Client: The target is the toxin Doc from Micrococcales: MTFEHLSTSDLLFLFARVEGFRPLVRDLGALESAVERPKTTFGGHSLYPTLSLAAAALMEAINQNHPLVDGNKRLSWIGVAAMYALAGHRNPVVPSDDIVSLTLSVVQHELTLEEIAGELDRLLRKPDGNG

The starting minibinder is: MSKLEKVLKELEEKYGEELGEVILIFRSKDEKLVKLFLDLIDNKGVKKSKRGFVFFETKDMDKVLKIEEELSKVDKNGKKYELLPVAVKK

This is the structural model for those sequences.
Amino acid sequence: MTFEHLSTSDLLFLFARVEGFRPLVRDLGALESAVERPKTTFGGHSLYPTLSLAAAALMEAINQNHPLVDGNKRLSWIGVAAMYALAGHRNPVVPSDDIVSLTLSVVQHELTLEEIAGELDRLLRKPDGNG
Amino acid sequence: MSKLEKVLKELEEKYGEELGEVILIFRSKDEKLVKLFLDLIDNKGVKKSKRGFVFFETKDMDKVLKIEEELSKVDKNGKKYELLPVAVKK
């Protein structure tokens, strides 16, 4: 299934709409770098060729780069959820505790990229036909 | 007081001396408004997504306020464009 990447503008606009307040950007270059990481190619091929890998790369990069003064965990989740929604996985029911747990594990470097991608699919990719 | 002026005041009150610059994220389906915005930023903006956003970064807060003022003269209700100011720390 195809998917779309998010831009810096997409993330900032979406954060403001979802959170109801505007973030303070700590380091715009760090934010732009995080946004570009899922698009990385090597030898002309995407390093993150699937939705789950690209979303995991985004989540990891945002939390590693710490681009906002506050709200980086929320920014990363908002971005990942938006990527999945754009790919057709809309209206997931994801328990808050699972979101927090995954995000903390990412921040604490407890998961490989592939493990993050697997968890994102488990939480956000809904099987067809379950409504 | 315009919506943007109020937002800039809120950003200054909340962040004070930490405020370095502002990003304006702009989008409109009205080509007249897009052309006006681009003229106001001297064509220095960069489109950052296929969703039509124009991204403009500046340290000049008077310019930010002027931009909003000029856009509101053309579209008083603000229904034909989206303009989001985002603060960047020093």
């Amino acid at each position: 299934m195809t998917f779309e990447h998010l831009s810096t503008s997409d993330l900032l606009f979406l954060f403001a709409r979802v959170e109801g307040f505007r973030p303070l950007v700590r380091d715009l270059g760090a934010l732009e770098s995080a946004v570009e990481r899922p698009k990385t190619t090597f030898g002309g091929h995407s390093l993150y060729p699937t939705l789950s890998l690209a979303a995991a790369a985004l989540m990891e990069a945002i939390n590693q780069n710490h681009p906002l003064v506050d709200g980086n965990k929320r920014l990363s989740w908002i971005g990942v959820a938006a990527m999945y929604a754009l790919a057709g996985h809309r209206n997931p029911v994801v328990p808050s505790d699972d979101i927090v747990s995954l995000t903390l594990s990412v921040v604490q470097h407890e998961l490989t990229l592939e493990e993050i991608a697997g968890e994102l699919d488990r939480l956000l990719r809904k099987p067809d036909g379950n409504g | 007081m315009s919506k943007l002026e109020k937002v800039l005041k809120e950003l200054e009150e909340k962040y004070g001396e930490e405020l370095g610059e502002v990003i304006l994220i702009f989008r409109s389906k009205d080509e007249k408004l897009v052309k006006l915005f681009l003229d106001l930023i001297d064509n220095k903006g960069v489109k950052k997504s296929k969703r039509g956003f124009v991204f403009f970064e500046t340290k000049d807060m008077d310019k930010v306020l002027k931009i909003e003022e000029e856009l509101s003269k053309v579209d008083k209700n603000g229904k034909k464009y989206e303009l989001l100011p985002v603060a960047v720390k020093k």

Consultant: The structures here are models, so every effect on binding is a prediction rather than a measurement.

Client: The first trial changes the binder's third strand: glutamate 82 to phenylalanine, leucine 84 to tryptophan and alanine 87 to glutamate. Glu82 and Leu84 touch the target's Phe13, Leu84 also meets Ala16 and Arg22, and Ala87 pairs backbones with Val25. Would binding differ?

Consultant: Yes, it is predicted to be far weaker, with no reliable placement. Two added aromatics may crowd the target's Phe13, but no change is isolated.

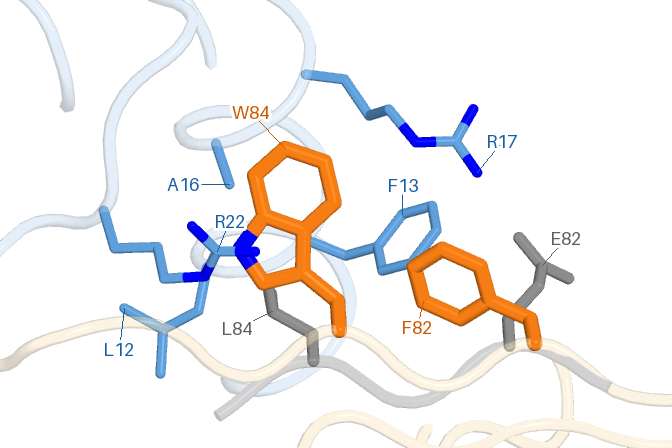
Leucine 84 to tryptophan and glutamate 82 to phenylalanine, overlaid on the earlier pose near Phe13 and Ala16, with old side chains gray, new ones orange and target residues blue. These views use one predicted model apiece and draw its polar contacts as dashes; the text goes by what most predictions agree on, which may be fewer bonds.

Client: Good or bad for binding: valine 7 to glutamate, in the first helix, against the target's Arg22?

Consultant: Good, the models say, and this becomes the template for further changes. Glu7 keeps that contact without a salt bridge; a polar side chain may simply suit a charged neighbor.

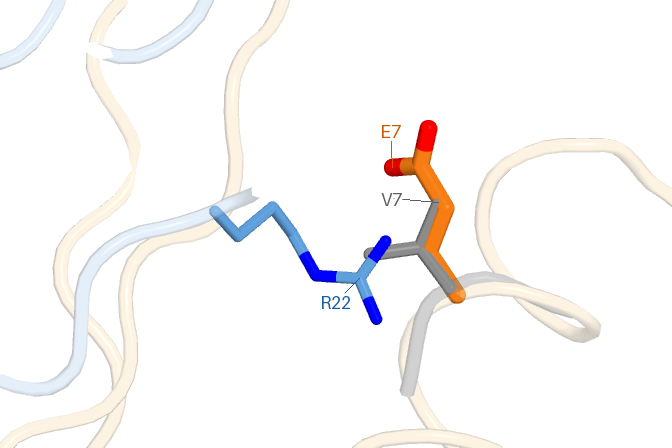
Valine 7 to glutamate, beside the target's Arg22.

Client: Are isoleucine 23 to phenylalanine, lysine 48 to tyrosine and alanine 87 to valine tolerated? First-strand Ile23 touches the target's Leu28, loop residue Lys48 bonds to Ser7 and Glu32, and Ala87 pairs with Val25.

Consultant: No, predicted affinity falls sharply, and the docking is uncertain. Extra bulk or the loss of lysine's charge could be responsible.

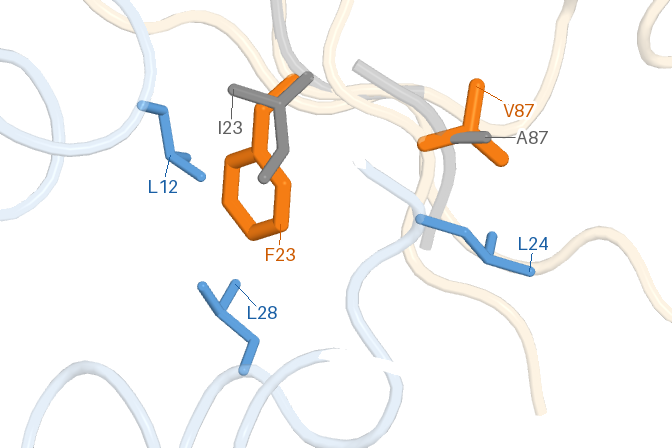
Alanine 87 to valine and isoleucine 23 to phenylalanine, overlaid on the earlier pose near the target's Leu24 and Leu28.

Client: Second-strand Glu57 only grazes the target's Leu28. Would glutamate 57 to leucine alter binding?

Consultant: Yes, modelled binding is weaker. The binder sits differently, with Leu57 against the target's Arg17. The exposed hydrophobic group may favor a competing arrangement.

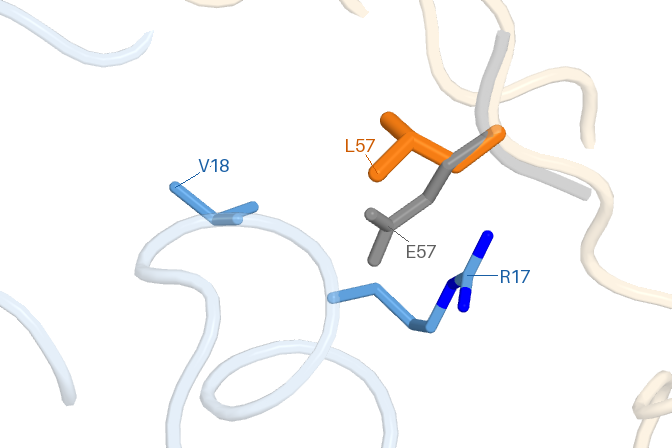
Glutamate 57 to leucine near the target's Arg17 and Val18, with the old binder overlaid on the new pose.

Client: Good or bad: glutamate 7 to threonine, phenylalanine 55 to methionine and leucine 84 to isoleucine? Glu7 touches the target's Arg22, second-strand Phe55 meets Thr8 and Leu28, and Leu84 meets Phe13 and Ala16.

Consultant: Good, by a large predicted margin, making this the template. Thr7 stays on the target's Arg22, Met55 meets Thr8 and Ser9, and Ile84 meets Phe13 and Arg17. The binder's Tyr15 and Phe53 gain contacts with Arg22 and Asp10, respectively. Flexible methionine and strand-friendly isoleucine may seat the sheet better, though credit belongs to the set.

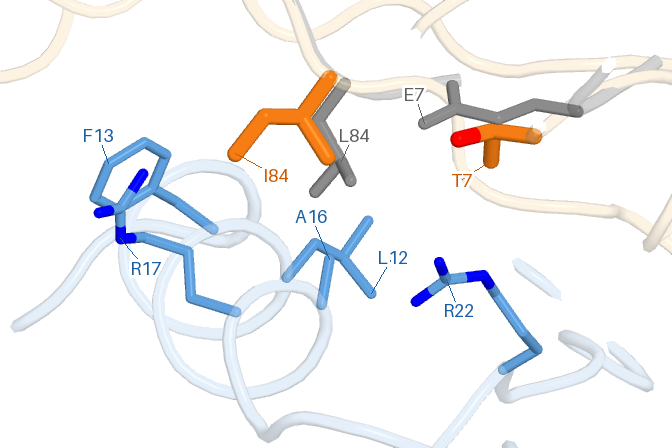
Leucine 84 to isoleucine and glutamate 7 to threonine, with the target's Phe13, Arg17 and Arg22.

Client: Does affinity survive lysine 14 to glutamate, isoleucine 25 to valine and glutamate 57 to valine? Helical Lys14 brushes the target's Arg22, first-strand Ile25 rests on Leu12 and Phe13, and Glu57 grazes Leu28.

Consultant: No, much is predicted to be lost. Glu14 has no lasting contact, Val25 keeps only the target's Leu12, and Val57 meets Leu28. The binder's Leu11 and Tyr15 release Arg22, while its Arg27 nears the like-charged Arg17. Together these shifts probably outweigh the added packing.

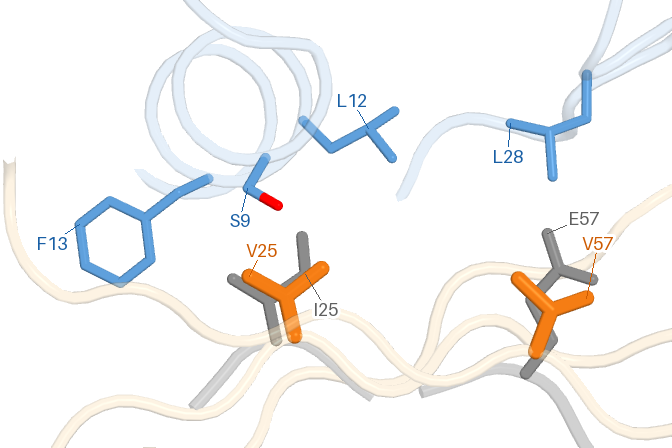
Isoleucine 25 to valine and glutamate 57 to valine, with the target's Leu12, Phe13 and Leu28.

Client: Would glutamate 10 to alanine, glutamate 18 to aspartate and glutamate 57 to leucine make a difference? Helical Glu10 forms a salt bridge with the target's Arg22, loop residue Glu18 touches Leu24, and Glu57 skims Leu28.

Consultant: Yes, computed binding is far weaker. The binder shifts, Ala10 and Asp18 lose steady contact, and Leu57 just brushes the target's Val18. Thr7, Leu11 and Tyr15 all leave the target's Arg22, perhaps partly because the salt bridge is gone.

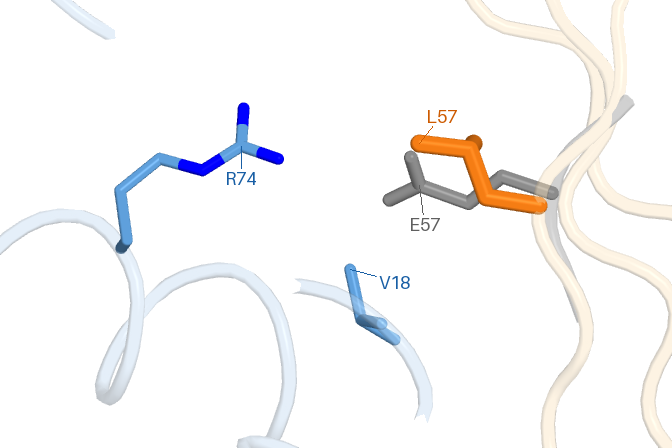
Glutamate 57 to leucine near the target's Val18 and Arg74, with the old binder overlaid on the new pose.

Client: Good or bad: glutamate 10 to phenylalanine, lysine 14 to arginine and isoleucine 25 to leucine? The first two sit by the target's Arg22, the third on Leu12 and Phe13.

Consultant: Very bad in the predictions, which find no dependable pose. Again the target's Arg22 loses its acidic partner, though the other changes may contribute.

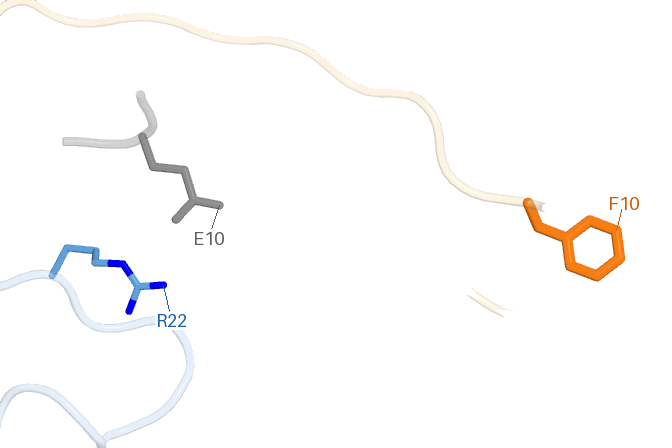
Glutamate 10 to phenylalanine, overlaid on the earlier pose beside the target's Arg22.

Client: Helical Tyr15 lies against the target's Arg22, Pro23 and Leu24, hydrogen bonding to Arg22's backbone. Is tyrosine 15 to lysine tolerated?

Consultant: No, expected affinity drops steeply, and no convincing complex emerges. Lysine probably cannot replace the ring's broad surface, and it brings positive charge near the target's arginine.

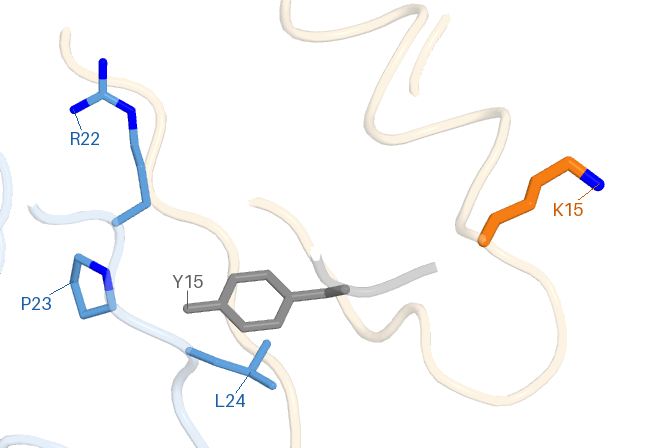
Tyrosine 15 to lysine, overlaid on the earlier pose by the target's Arg22, Pro23 and Leu24.

Client: Loop residue Lys50 hardly reaches the target's Glu4. Would lysine 50 to methionine affect binding?

Consultant: Yes, it is predicted to weaken greatly. Met50 meets the target's Asp10, the binder shifts, and its Glu10, Leu11 and Tyr15 lose contacts with Arg22. Lysine's charge may help orient the loop over this acidic patch.

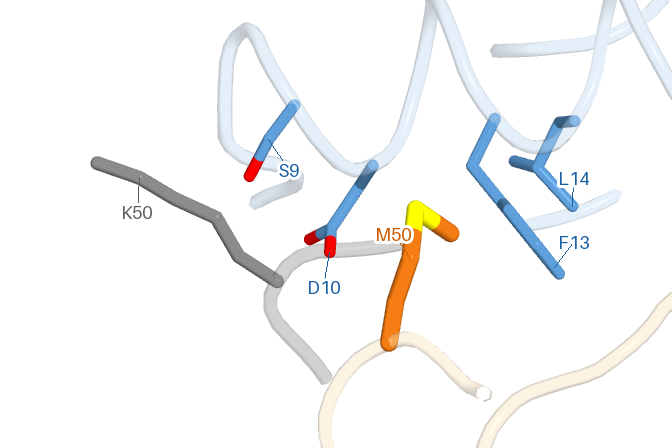
Lysine 50 to methionine near the target's Asp10 and Phe13, with the old binder overlaid on the new pose.

Client: Good or bad: valine 88 to isoleucine, on the third strand against the target's Val25?

Consultant: Neither, by prediction, so the template stays. Ile88 lightly touches the target's Leu24, Val25 and Leu28. The extra carbon seems to fit without adding useful packing.

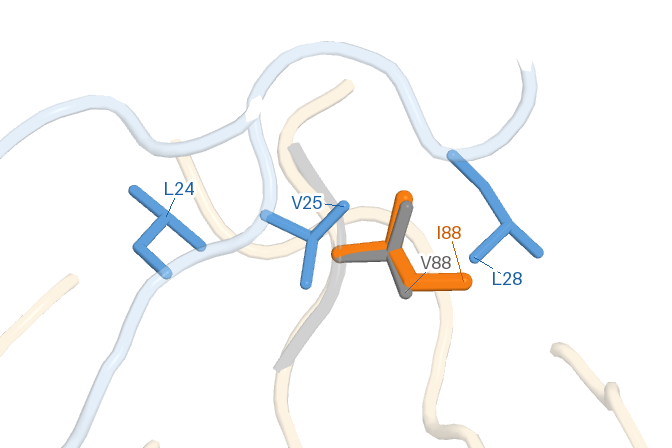
Valine 88 to isoleucine, with the target's Leu24, Val25 and Leu28.

Client: Are isoleucine 23 to methionine, phenylalanine 53 to methionine and lysine 89 to leucine tolerated? Ile23 touches the target's Leu28, and loop residue Phe53 covers Ser9, Asp10 and Phe13. Third-strand Lys89 meets Leu24 and Arg26 and pairs backbones with Val25.

Consultant: No, modelled affinity is far lower. The binder docks differently: Met23 brushes the target's Trp77 and Ala81, Met53 meets Leu14, Ala82 and Leu86, and Leu89 pairs with Val94 and Ser96. Losing several fitted side chains may unseat it.

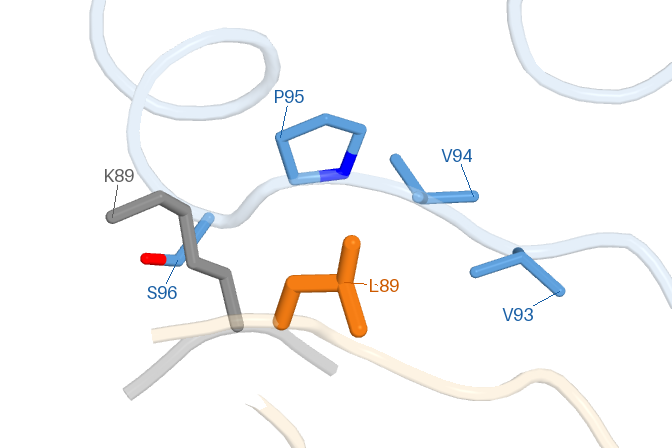
Lysine 89 to leucine near the target's Val94 and Ser96, with the old binder overlaid on the new pose.

Client: Loop residue Arg51 forms salt bridges with the target's Glu4 and Asp10 and bonds to His5's backbone. Would arginine 51 to glutamate change binding?

Consultant: Yes, predicted binding is much weaker. Glu51 keeps only a glancing contact with the target's Asp10. The reversal likely turns attraction into repulsion.

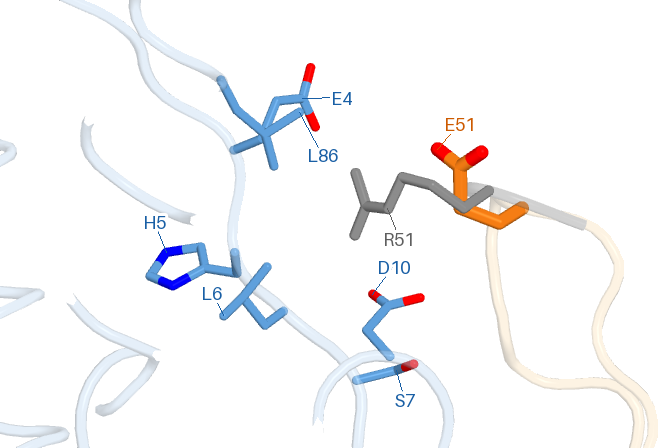
Arginine 51 to glutamate, with the target's Glu4, His5 and Asp10.

Client: Good or bad: tyrosine 15 to arginine, replacing the ring against the target's Arg22, Pro23 and Leu24?

Consultant: Very bad, computationally, with no trustworthy placement. As with lysine, either the missing ring or the added positive charge could explain it.

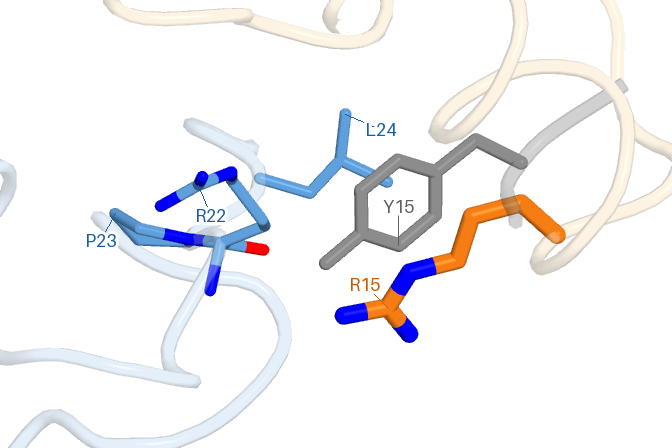
Tyrosine 15 to arginine, overlaid on the earlier pose by the target's Arg22, Pro23 and Leu24.

Client: Does affinity withstand arginine 27 to asparagine, phenylalanine 53 to valine and alanine 87 to lysine? First-strand Arg27 grazes the target's Phe13, Phe53 covers Ser9, Asp10 and Phe13, and Ala87 pairs with Val25.

Consultant: No, a large loss is predicted, and the pose is unresolved. Valine may be too small for phenylalanine's patch, but the effects cannot be separated.

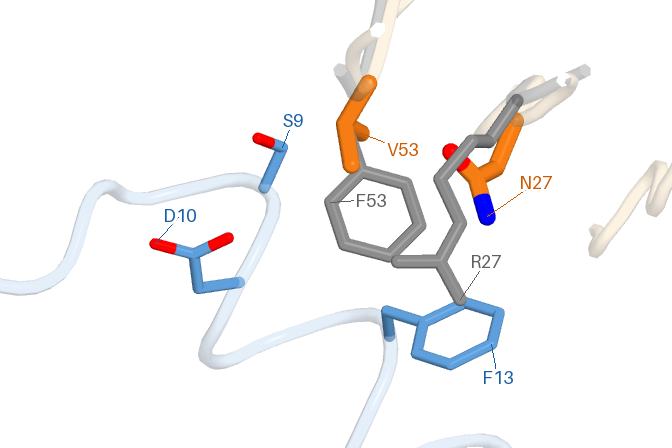
Phenylalanine 53 to valine and arginine 27 to asparagine, overlaid on the earlier pose by the target's Ser9, Asp10 and Phe13.

Client: Would arginine 51 to glutamate, glutamate 57 to asparagine and lysine 89 to tyrosine alter binding? Arg51 bridges the target's Glu4 and Asp10, Glu57 skims Leu28, and Lys89 lies along Leu24, Val25 and Arg26.

Consultant: Yes, expected binding is far weaker, with no credible docking. The charge reversal is costly alone, so it may suffice here.

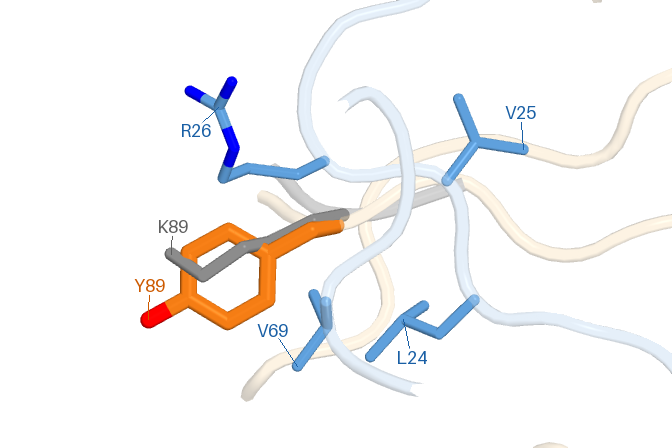
Lysine 89 to tyrosine, with the target's Leu24, Val25 and Arg26.

Client: Which design comes out best?

Consultant: The fifth trial's, carrying Thr7, Met55 and Ile84. It is predicted to bind far better than the start, with a confidently modelled interface: MSKLEKTLKELEEKYGEELGEVILIFRSKDEKLVKLFLDLIDNKGVKKSKRGFVMFETKDMDKVLKIEEELSKVDKNGKKYELIPVAVKK

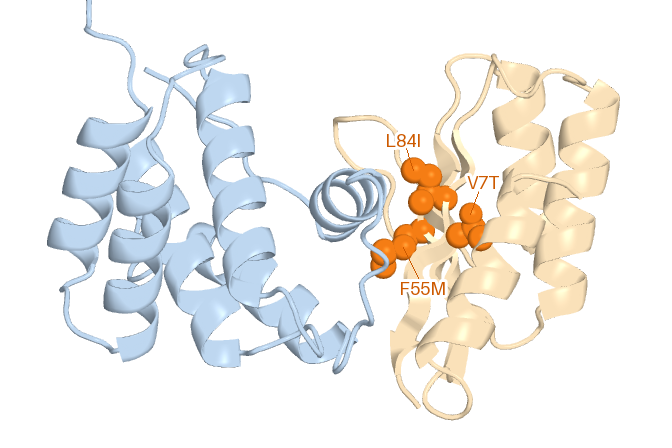
The final complex, with the target pale blue, the binder pale orange and side chains differing from the start as orange spheres.

Client: What does this target want from a binder?

Consultant: The predictions favor aromatic Tyr15, acidic Glu10 and probably a polar residue at binder position 7 around the target's Arg22. They favor Arg51 and Lys50 facing its acidic Glu4 and Asp10. Hydrophobic Ile25, Phe53, Met55, Ile84 and Val86 cover the target helix from Thr8 to Arg17, though none is varied alone. Binder residues 87 and 89 pair backbones with the target's Val25, and valine or isoleucine serves at 88.

The models disfavor positive charge replacing Tyr15, an acid at 51, methionine at 50 and leucine at 57. Even marginal contacts deserve care, since changing them can move the whole binder.